Antibody Fv designs against the signal recognition particle 19 kDa protein

This site on the signal recognition particle 19 kDa protein from Desulfurococcales posed a mixed chemical problem. A helix displayed hydrophobic side chains among acidic and basic ones, beside a loop and strand with exposed backbone groups. A binder had to cover the greasy surface while satisfying its polar neighbours.

Target sequence: MSRDYKGRKIVIYPQYIDSTIPRSRGRRIPRNLAVSKPKIEEIIKAANELGLNPQYEESAYPKYWWMKGRVIVDKVGSKLNTLKIIAKKIKDLRK

Starting Fv: VH: QVQLVQSGAEVKKPGASVKVSCKASGYTSKYYYINWMRQAPGQGLEWMGWIFPSDGDTTYADKFQGRVTFTLDTSISTAYMELSRLRSDDTAVYYCARGKYDSIYYFTYWGQGTLVTVSS VL: DVVMTQSPLSLPVTLGQPASISCRSSQSLDYAGVSRFLHWYLQKPGQSPQLLIYLASKRASGVPDRFSGSGSGTDFTLKISRVEAEDVGVYYCMQSLNGLSTFGQGTKLEIK

Computed backbone of the complex, before any changes:
């Protein structure tokens, strides 16, 4: 259950897709594919439009700003691919 | 567990407005969506729209645009649906519903329904 | 607007026999071959609707495995492998593409 579950879902912290955060501080996609200061609400909305069954969770590690709140979503291909399509959808929603 | 409790039945005259409340309890994420549906007697379900409590964003089905307003009071975990300029064909049971956690597109938890009767 | 058409609208079934309900949409409900925005609800007499199947084929918690959903694109099916007395009610499909939902007309299932 838990292992198979983890293989089908990913965790998204806002810093993973934040264009204002260097990779050393947690960005995981290229800056040109990221979005500036993404909000949890935007990740939820993007995941919902993509049908990725989003679930918000409070962070267990409140000391670090990048560990505040996270969104669990269904994985589409790789973790990296899922992050990229979420970021792209947020860009589209901001237009 | 999540519960949605709605306000009681209402009787209204044509031209009036009605405001139905939907109080959420249990898991109250700030990122859930509240959807509203109605069902006229002997008829099928009809989706009216949703509100996203986190930022107050709303979407209304075209049929109700201009007559329905969704609001919320986050301090008491309560969403409201107000339908104005009531007609006799607005007589229906009105439901609020939400998905599991933060999903918008299917409804796991439903309120008990609120009968609104519009009669002259 | 996406139009949802259910068939049949009335479904009398003998206890213990299978039942099948069809739902068709005016547009594809697939997203990138990943998500299918089609869901099934049962409304038992005198009750609020309850979710049976979401995203075409996933059973909601507590729903018996005699219920199954299938389909893609514009054609979707709900199957009950053996109908029980507690399955009586009206079945609705619902699409939710782009966060805009539409219900089918409903299928009333009765024991004959």
């Amino acid at each position: 259950m838990s292992r198979d579950y983890k293989g089908r879902k990913i965790v998204i912290y806002p810093q993973y897709i934040d264009s204002t955060i260097p990779r050393s501080r947690g960005r995981r996609i290229p800056r040109n594919l990221a979005v500036s200061k993404p909000k949890i609400e935007e990740i939820i909305k993007a995941a919902n439009e993509l049908g990725l069954n989003p679930q918000y969770e409070e962070s267990a590690y409140p000391k670090y700003w990048w560990m505040k709140g996270r969104v669990i979503v269904d994985k589409v291909g790789s973790k990296l691919n899922t992050l990229k399509i979420i970021a792209k959808k947020i860009k589209d929603l901001r237009k | 567990q999540v519960q949605l409790v709605q306000s009681g039945a209402e009787v209204k005259k044509p031209g009036a407005s009605v405001k139905v409340s939907c109080k959420a309890s249990g898991y109250t994420s700030k990122y859930y969506y509240i959807n509203w549906m109605r069902q006229a007697p002997g008829q099928g379900l009809e989706w009216m729209g949703w509100i996203f409590p986190s930022d107050g964003d709303t979407t209304y089905a075209d049929k109700f645009q201009g007559r329905v307003t969704f609001t919320l009071d986050t301090s008491i975990s309560t969403a409201y649906m107000e339908l104005s300029r009531l007609r006799s064909d607005d007589t229906a049971v009105y439901y609020c519903a939400r998905g599991k956690y933060d999903s918008i597109y299917y409804f796991t938890y439903w309120g008990q329904g609120t009968l609104v009767t519009v009669s002259s | 607007d996406v139009v949802m058409t259910q068939s049949p609208l009335s479904l009398p079934v003998t206890l213990g026999q299978p039942a099948s309900i069809s739902c068709r949409s005016s547009q594809s409900l697939d997203y990138a071959g990943v998500s299918r925005f089609l869901h099934w609800y049962l409304q038992k007499p005198g009750q609020s609707p309850q979710l049976l199947i979401y995203l075409a084929s996933k059973r909601a918690s507590g729903v018996p495995d005699r219920f199954s959903g299938s389909g893609s694109g514009t054609d979707f099916t709900l199957k009950i492998s053996r109908v029980e007395a507690e399955d009586v009610g009206v079945y609705y499909c619902m699409q939710s593409l782009n966060g805009l939902s539409t219900f089918g007309q409903g299928t009333k299932l009765e024991i004959k």

All structures and binding changes here were computed predictions, not experimental observations. Antibody residues carry H: (heavy) or L: (light), target residues have no prefix, and numbering is sequential along each chain. Each design was made from the best one so far, called the template.

Design 1. H:Tyr33Asn with H:Ser54Ala sent computed binding sharply down. H:Tyr33 in CDR-H1 had grazed Ile44, Lys45 and Asn48 on the helix, while H:Ser54 in CDR-H2 had hydrogen-bonded to Glu41. The new complex could not be placed reliably, so contacts could not explain the loss or assign it to either swap.

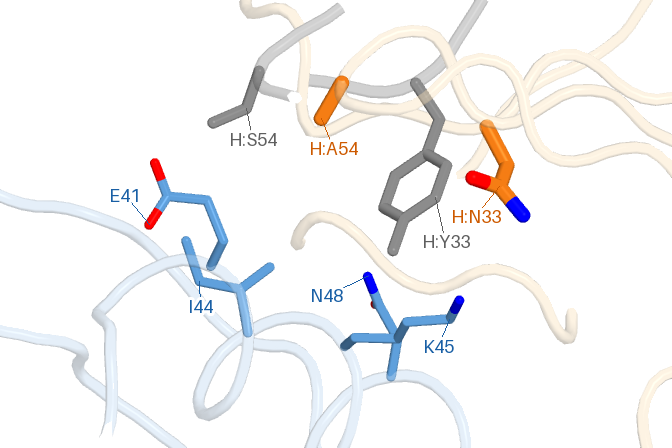
H:Tyr33Asn and H:Ser54Ala near Glu41, Ile44, Lys45 and Asn48, with old side chains gray, new ones orange and target residues blue. In every panel, a dashed line is a polar contact in that particular model; a bond that most other predictions lack is treated as absent in the text.

Design 2. L:Tyr31His, in CDR-L1, was predicted to impair binding. Histidine still rested against Leu50 and added a hydrogen bond to the Glu49 backbone. That bond apparently did not compensate for a smaller, more polar ring beside the leucine.

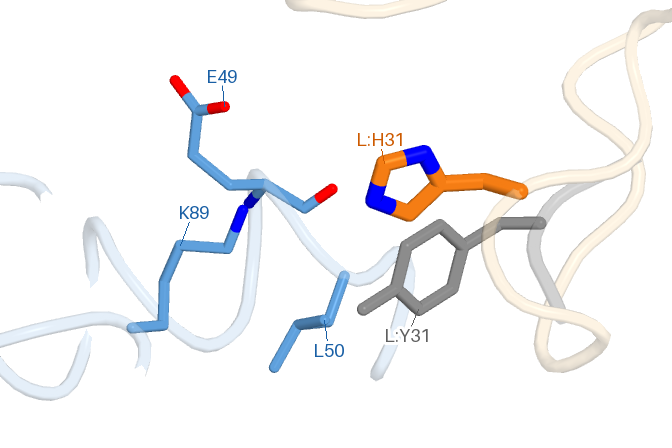
L:Tyr31His with Glu49, Leu50 and Lys89.

Design 3. With L:Tyr31Val, predicted affinity decreased. Valine scarcely reached Leu50, and L:Ser35 lost its hydrogen bonds to the Leu50 and Gly51 backbone, although L:Arg36 gained a salt bridge to Asp74. Hydrophobicity without tyrosine's reach seemed insufficient.

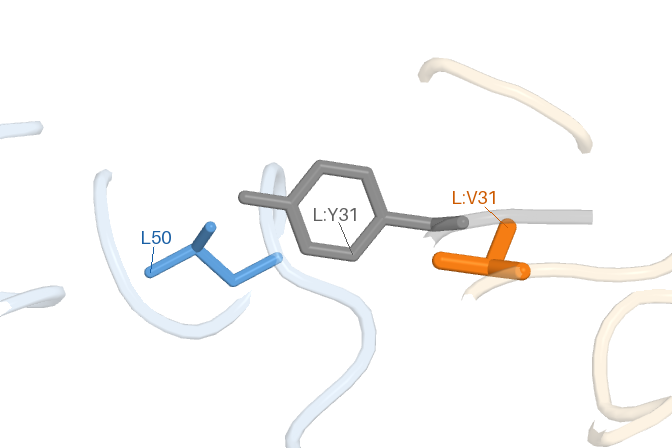
L:Tyr31Val beside Leu50.

Design 4. H:Tyr105Lys plus L:Tyr31Met was predicted to destabilize the complex. In CDR-H3, H:Tyr105 had covered Asn48 and Gly51 and hydrogen-bonded to the Gly51 and Asn53 backbone. Lysine still touched Gly51 but bonded to the Asn48 backbone instead. Methionine reached Leu50 and Leu52, while L:Val34 lost contact with Val76. Losing either aromatic ring could have been responsible.

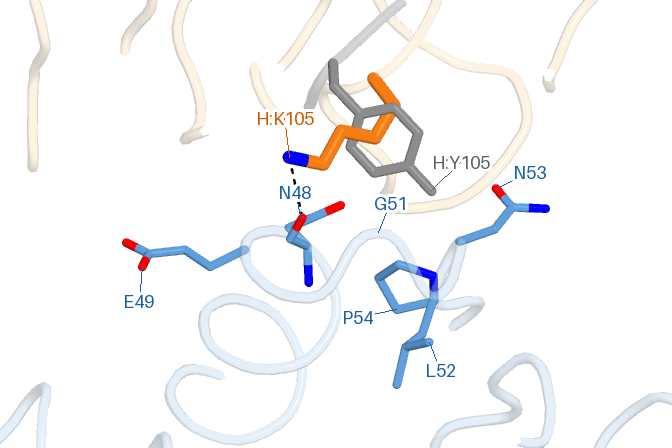
H:Tyr105Lys with Asn48, Gly51, Asn53 and their neighbours.

Design 5. H:Asp102Ser and H:Ile104Arg increased predicted affinity, and this CDR-H3 pair entered the template. Serine kept aspartate's contacts with Ile44, Asn48 and Tyr56 and settled against Pro54, with which both it and H:Ser103 formed backbone-to-backbone hydrogen bonds. Arginine preserved isoleucine's Asn48 contacts and added a salt bridge to Glu49. Removing a carboxylate beside Ile44 and pairing with an acid were both plausible benefits, but were not separated. The gain came despite losses that included the bond from H:Ser54 to Glu41.

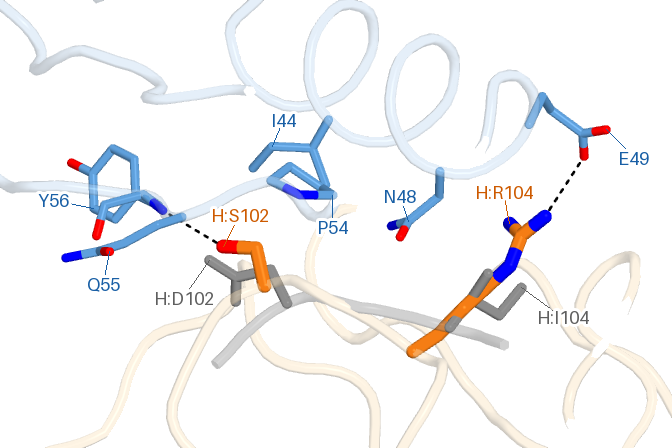
H:Asp102Ser and H:Ile104Arg with Ile44, Asn48, Glu49, Pro54 and Tyr56.

Design 6. Computed binding went far down with H:Phe52Lys and H:Arg104Leu. The CDR-H2 phenylalanine had lain across Glu41, Ile44 and Lys45, whereas lysine offered only a salt bridge to Glu41. H:Asp55 and H:Asp57 lost their bridges to Lys45, and H:Asp55 ended up near the like-charged Glu41. Leucine held Asn48 but could not pair with Glu49. Disrupted packing and charge pairing along the helix probably explained the drop.

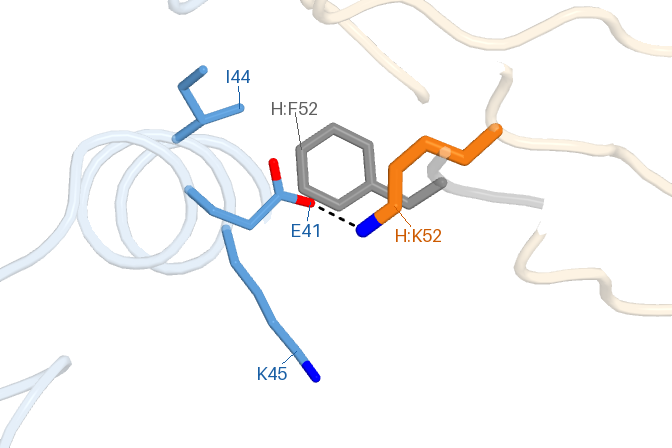
H:Phe52Lys with Glu41, Ile44 and Lys45.

Design 7. H:Tyr27Arg with H:Phe52Asp was predicted to impair binding. Arginine turned a marginal CDR-H1 contact with Glu58 into a salt bridge, and aspartate paired with Lys45. However, the phenyl ring's packing was gone, the binder shifted, and H:Tyr106 lost its hydrogen bond to Asn53. New ion pairs again appeared to be a poor exchange for covering Ile44.

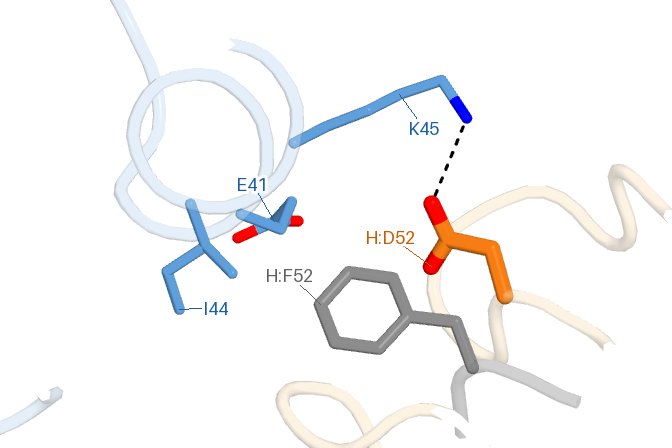
H:Phe52Asp with Glu41, Ile44 and Lys45.

Design 8. H:Ser102Leu and H:Ser103Leu were predicted to destabilize the complex severely. H:Leu102 extended its packing to Gln55 and Tyr56 but lost serine's hydrogen bond to the Tyr56 backbone. H:Leu103 merely leaned on Asn53, giving up hydrogen bonds to Asn53 and Pro54. Adjacent greasy side chains may have covered polar groups without satisfying them.

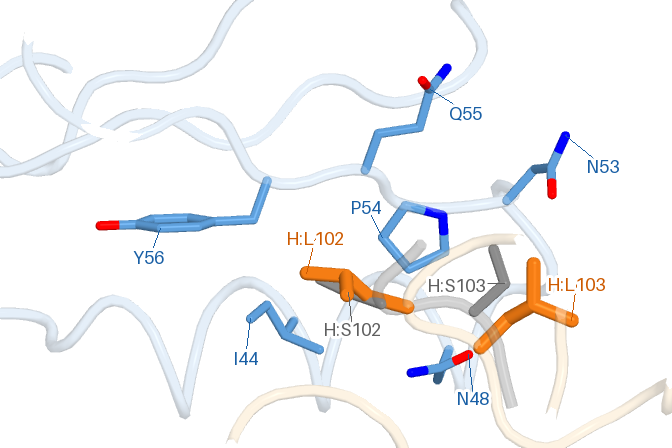
H:Ser102Leu and H:Ser103Leu with Ile44, Asn48 and Asn53 through Tyr56.

Design 9. Predicted affinity decreased with H:Tyr33Ser alone. Tyrosine had only brushed Ile44, Lys45 and Asn48, and serine made no lasting target contact. Such faint contacts hardly explained the result, so the ring may have supported the surrounding loops. This suggested that its removal had also contributed in design 1.

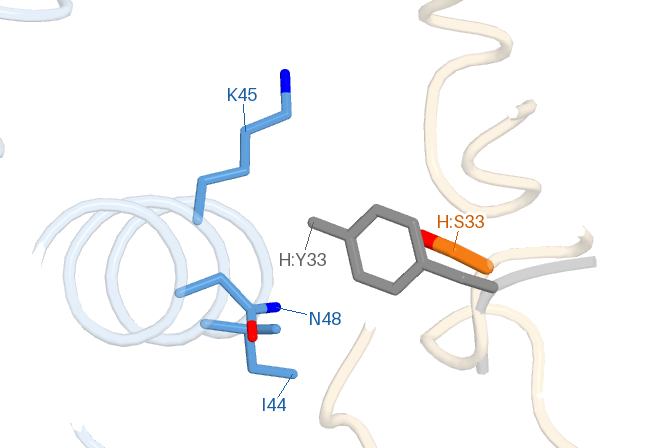
H:Tyr33Ser near Ile44, Lys45 and Asn48.

Design 10. H:Tyr31Asn with H:Arg104Tyr left computed binding about level, and the template stood. In CDR-H1, asparagine retained tyrosine's contacts with Ile44 and Tyr56 but not Ile40 or Glu41. H:Tyr104 kept the Asn48 contacts without the Glu49 salt bridge. Unless the swaps offset each other, neither that bridge nor the full reach of H:Tyr31 seemed essential.

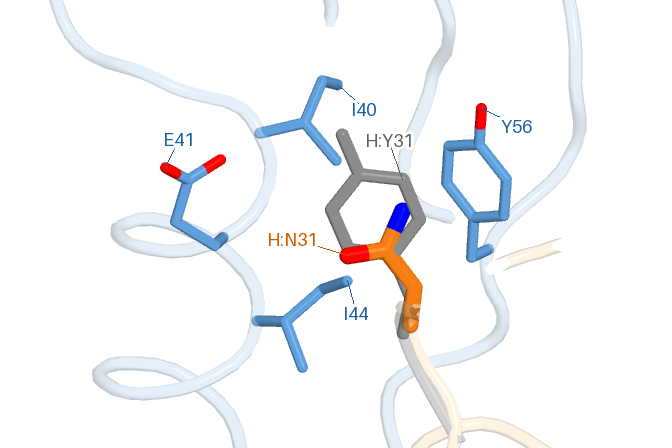
H:Tyr31Asn with Ile40, Glu41, Ile44 and Tyr56.

Design 11. Together, H:Tyr32Phe, H:Asp57Gly, H:Tyr101Ile and H:Tyr105Val were predicted to impair binding greatly. Phenylalanine lost a faint Tyr56 contact, and glycine removed a salt bridge to Lys45. Isoleucine traded Gln55 packing for a backbone hydrogen bond to Asn48, while valine touched Glu49 in place of Asn48, Gly51 and Asn53. The binder moved, drawing H:Phe52 off Glu41 and Ile44. No single swap could be blamed.

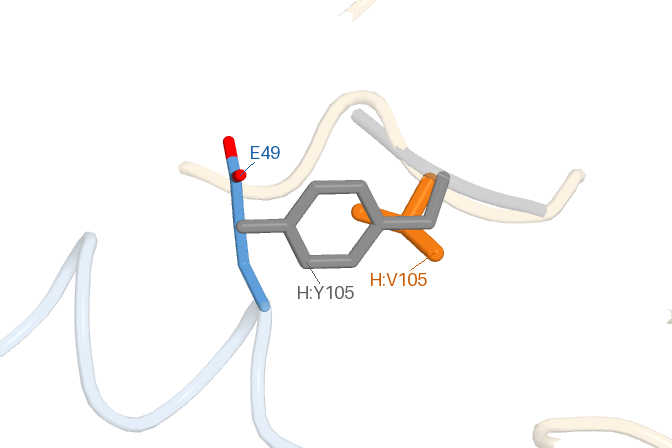
H:Tyr105Val near Glu49, with the old binder laid onto the new pose.

Design 12. Predicted affinity was essentially unchanged by H:Ser102His and L:Ser35Gln, and neither was kept. Histidine preserved serine's hydrogen bonds while moving its packing from Ile44 and Pro54 to Gln55 and Tyr56. Glutamine bonded to Asp74 instead of the Gly51 backbone. Position H:102 thus appeared to have room for a larger polar residue.

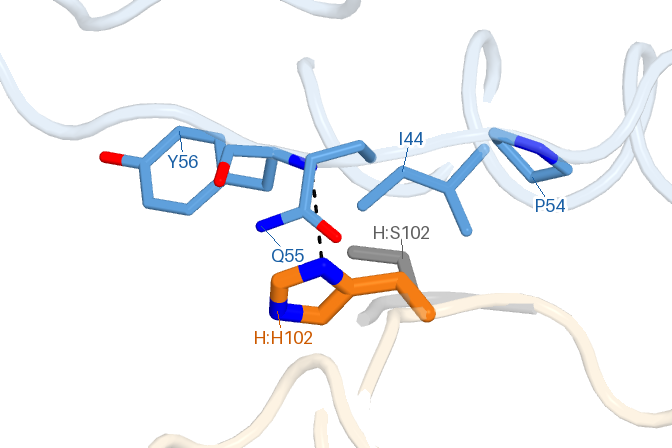
H:Ser102His with Ile44, Pro54, Gln55 and Tyr56.

Design 13. H:Tyr27Arg plus H:Tyr31Phe made no appreciable difference to computed binding and was not carried forward. This time arginine, like tyrosine, only skimmed Glu58. Phenylalanine reproduced the packing against Ile40, Glu41, Ile44 and Tyr56, suggesting that the hydroxyl of H:Tyr31 added little.

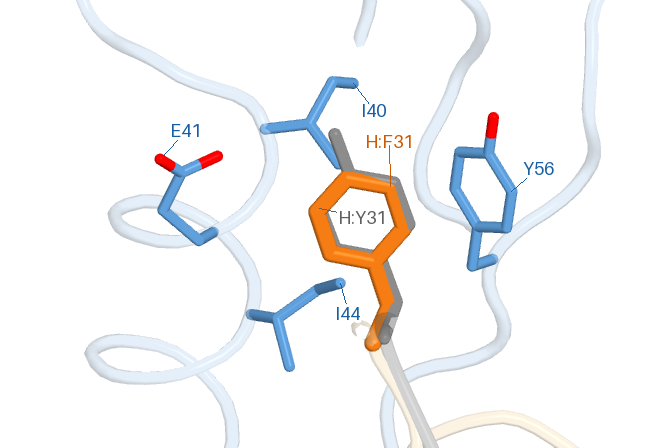
H:Tyr31Phe with Ile40, Glu41, Ile44 and Tyr56.

Design 14. H:Tyr106Ser was predicted to stabilize the complex and gave the new template. Tyrosine had hydrogen-bonded to Asn53, whereas serine had no persistent target contact. H:Tyr105 now bonded to Asn53 and H:Ser54 regained Glu41, while H:Ser103 lost its bonds to Asn53 and Pro54. The benefit was presumably indirect, arising as neighbouring residues resettled.

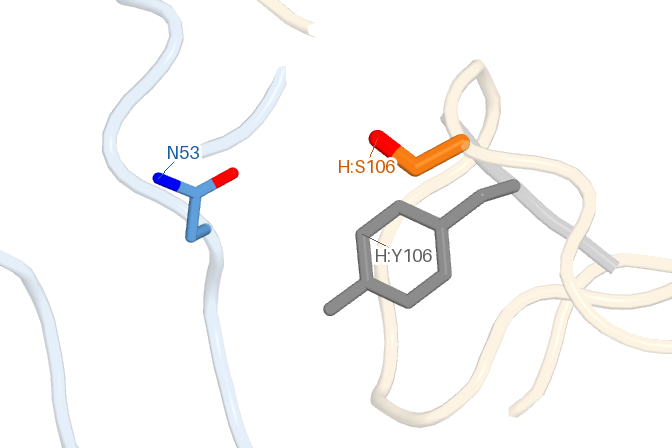
H:Tyr106Ser near Asn53.

Design 15. With H:Pro53Leu, H:Tyr105Asn, H:Ser106Tyr and L:Ser35Ala, computed binding went up, and all were kept. Asparagine replaced tyrosine's Asn48 and Gly51 packing and its Asn53 bond with a hydrogen bond to the Asn48 backbone. The restored H:Tyr106 took over Asn53. Alanine gave up serine's bonds to the Leu50 and Gly51 backbone, and neither residue at H:53 steadily touched the target. Perhaps one tyrosine across H:105 and H:106 fitted better than two, but the swaps were not isolated.

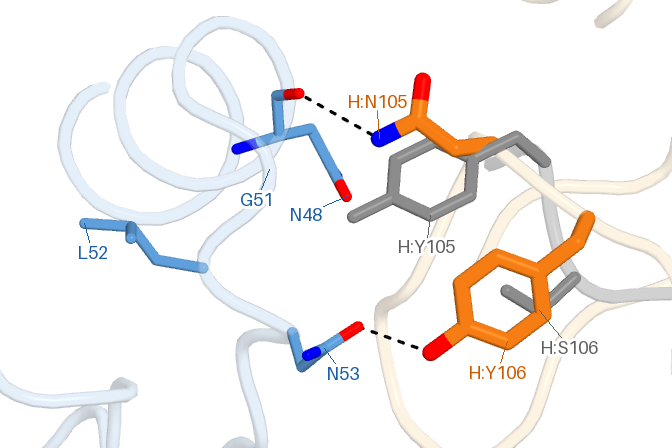
H:Tyr105Asn and H:Ser106Tyr with Asn48, Gly51, Leu52 and Asn53.

Design 15 was the best overall, with a confidently modelled interface and predicted affinity far above the start. Its net changes were H:Pro53Leu, H:Asp102Ser, H:Ile104Arg, H:Tyr105Asn and L:Ser35Ala.

Final Fv: VH: QVQLVQSGAEVKKPGASVKVSCKASGYTSKYYYINWMRQAPGQGLEWMGWIFLSDGDTTYADKFQGRVTFTLDTSISTAYMELSRLRSDDTAVYYCARGKYSSRNYFTYWGQGTLVTVSS VL: DVVMTQSPLSLPVTLGQPASISCRSSQSLDYAGVARFLHWYLQKPGQSPQLLIYLASKRASGVPDRFSGSGSGTDFTLKISRVEAEDVGVYYCMQSLNGLSTFGQGTKLEIK

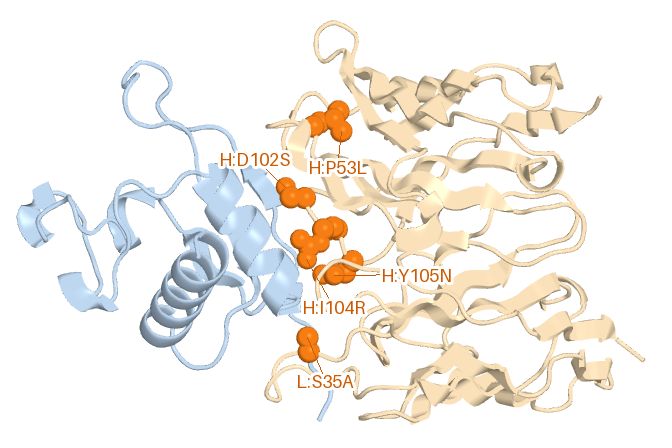
The whole final complex, with the target pale blue, the binder pale orange and side chains that differ from the start as orange spheres.

On this target's helix, the predictions favored aromatic cover of Ile44 by H:Phe52, with H:Asp55 and H:Asp57 pairing with Lys45. They also favored tyrosine at H:33 and, against Leu50, at L:31. Position H:31 appeared more tolerant, accepting phenylalanine or asparagine in combined swaps.

In CDR-H3, they favored backbone hydrogen bonds to Asn48 and Pro54, a neutral polar residue at H:102, and a single tyrosine at H:105 or H:106 bonding to Asn53. Arginine at H:104 suited Glu49 without appearing indispensable. The changes to avoid, on these predictions, were smaller residues at H:33 or L:31 and, judging from combined swaps only, a charge at H:52 or leucines at both H:102 and H:103.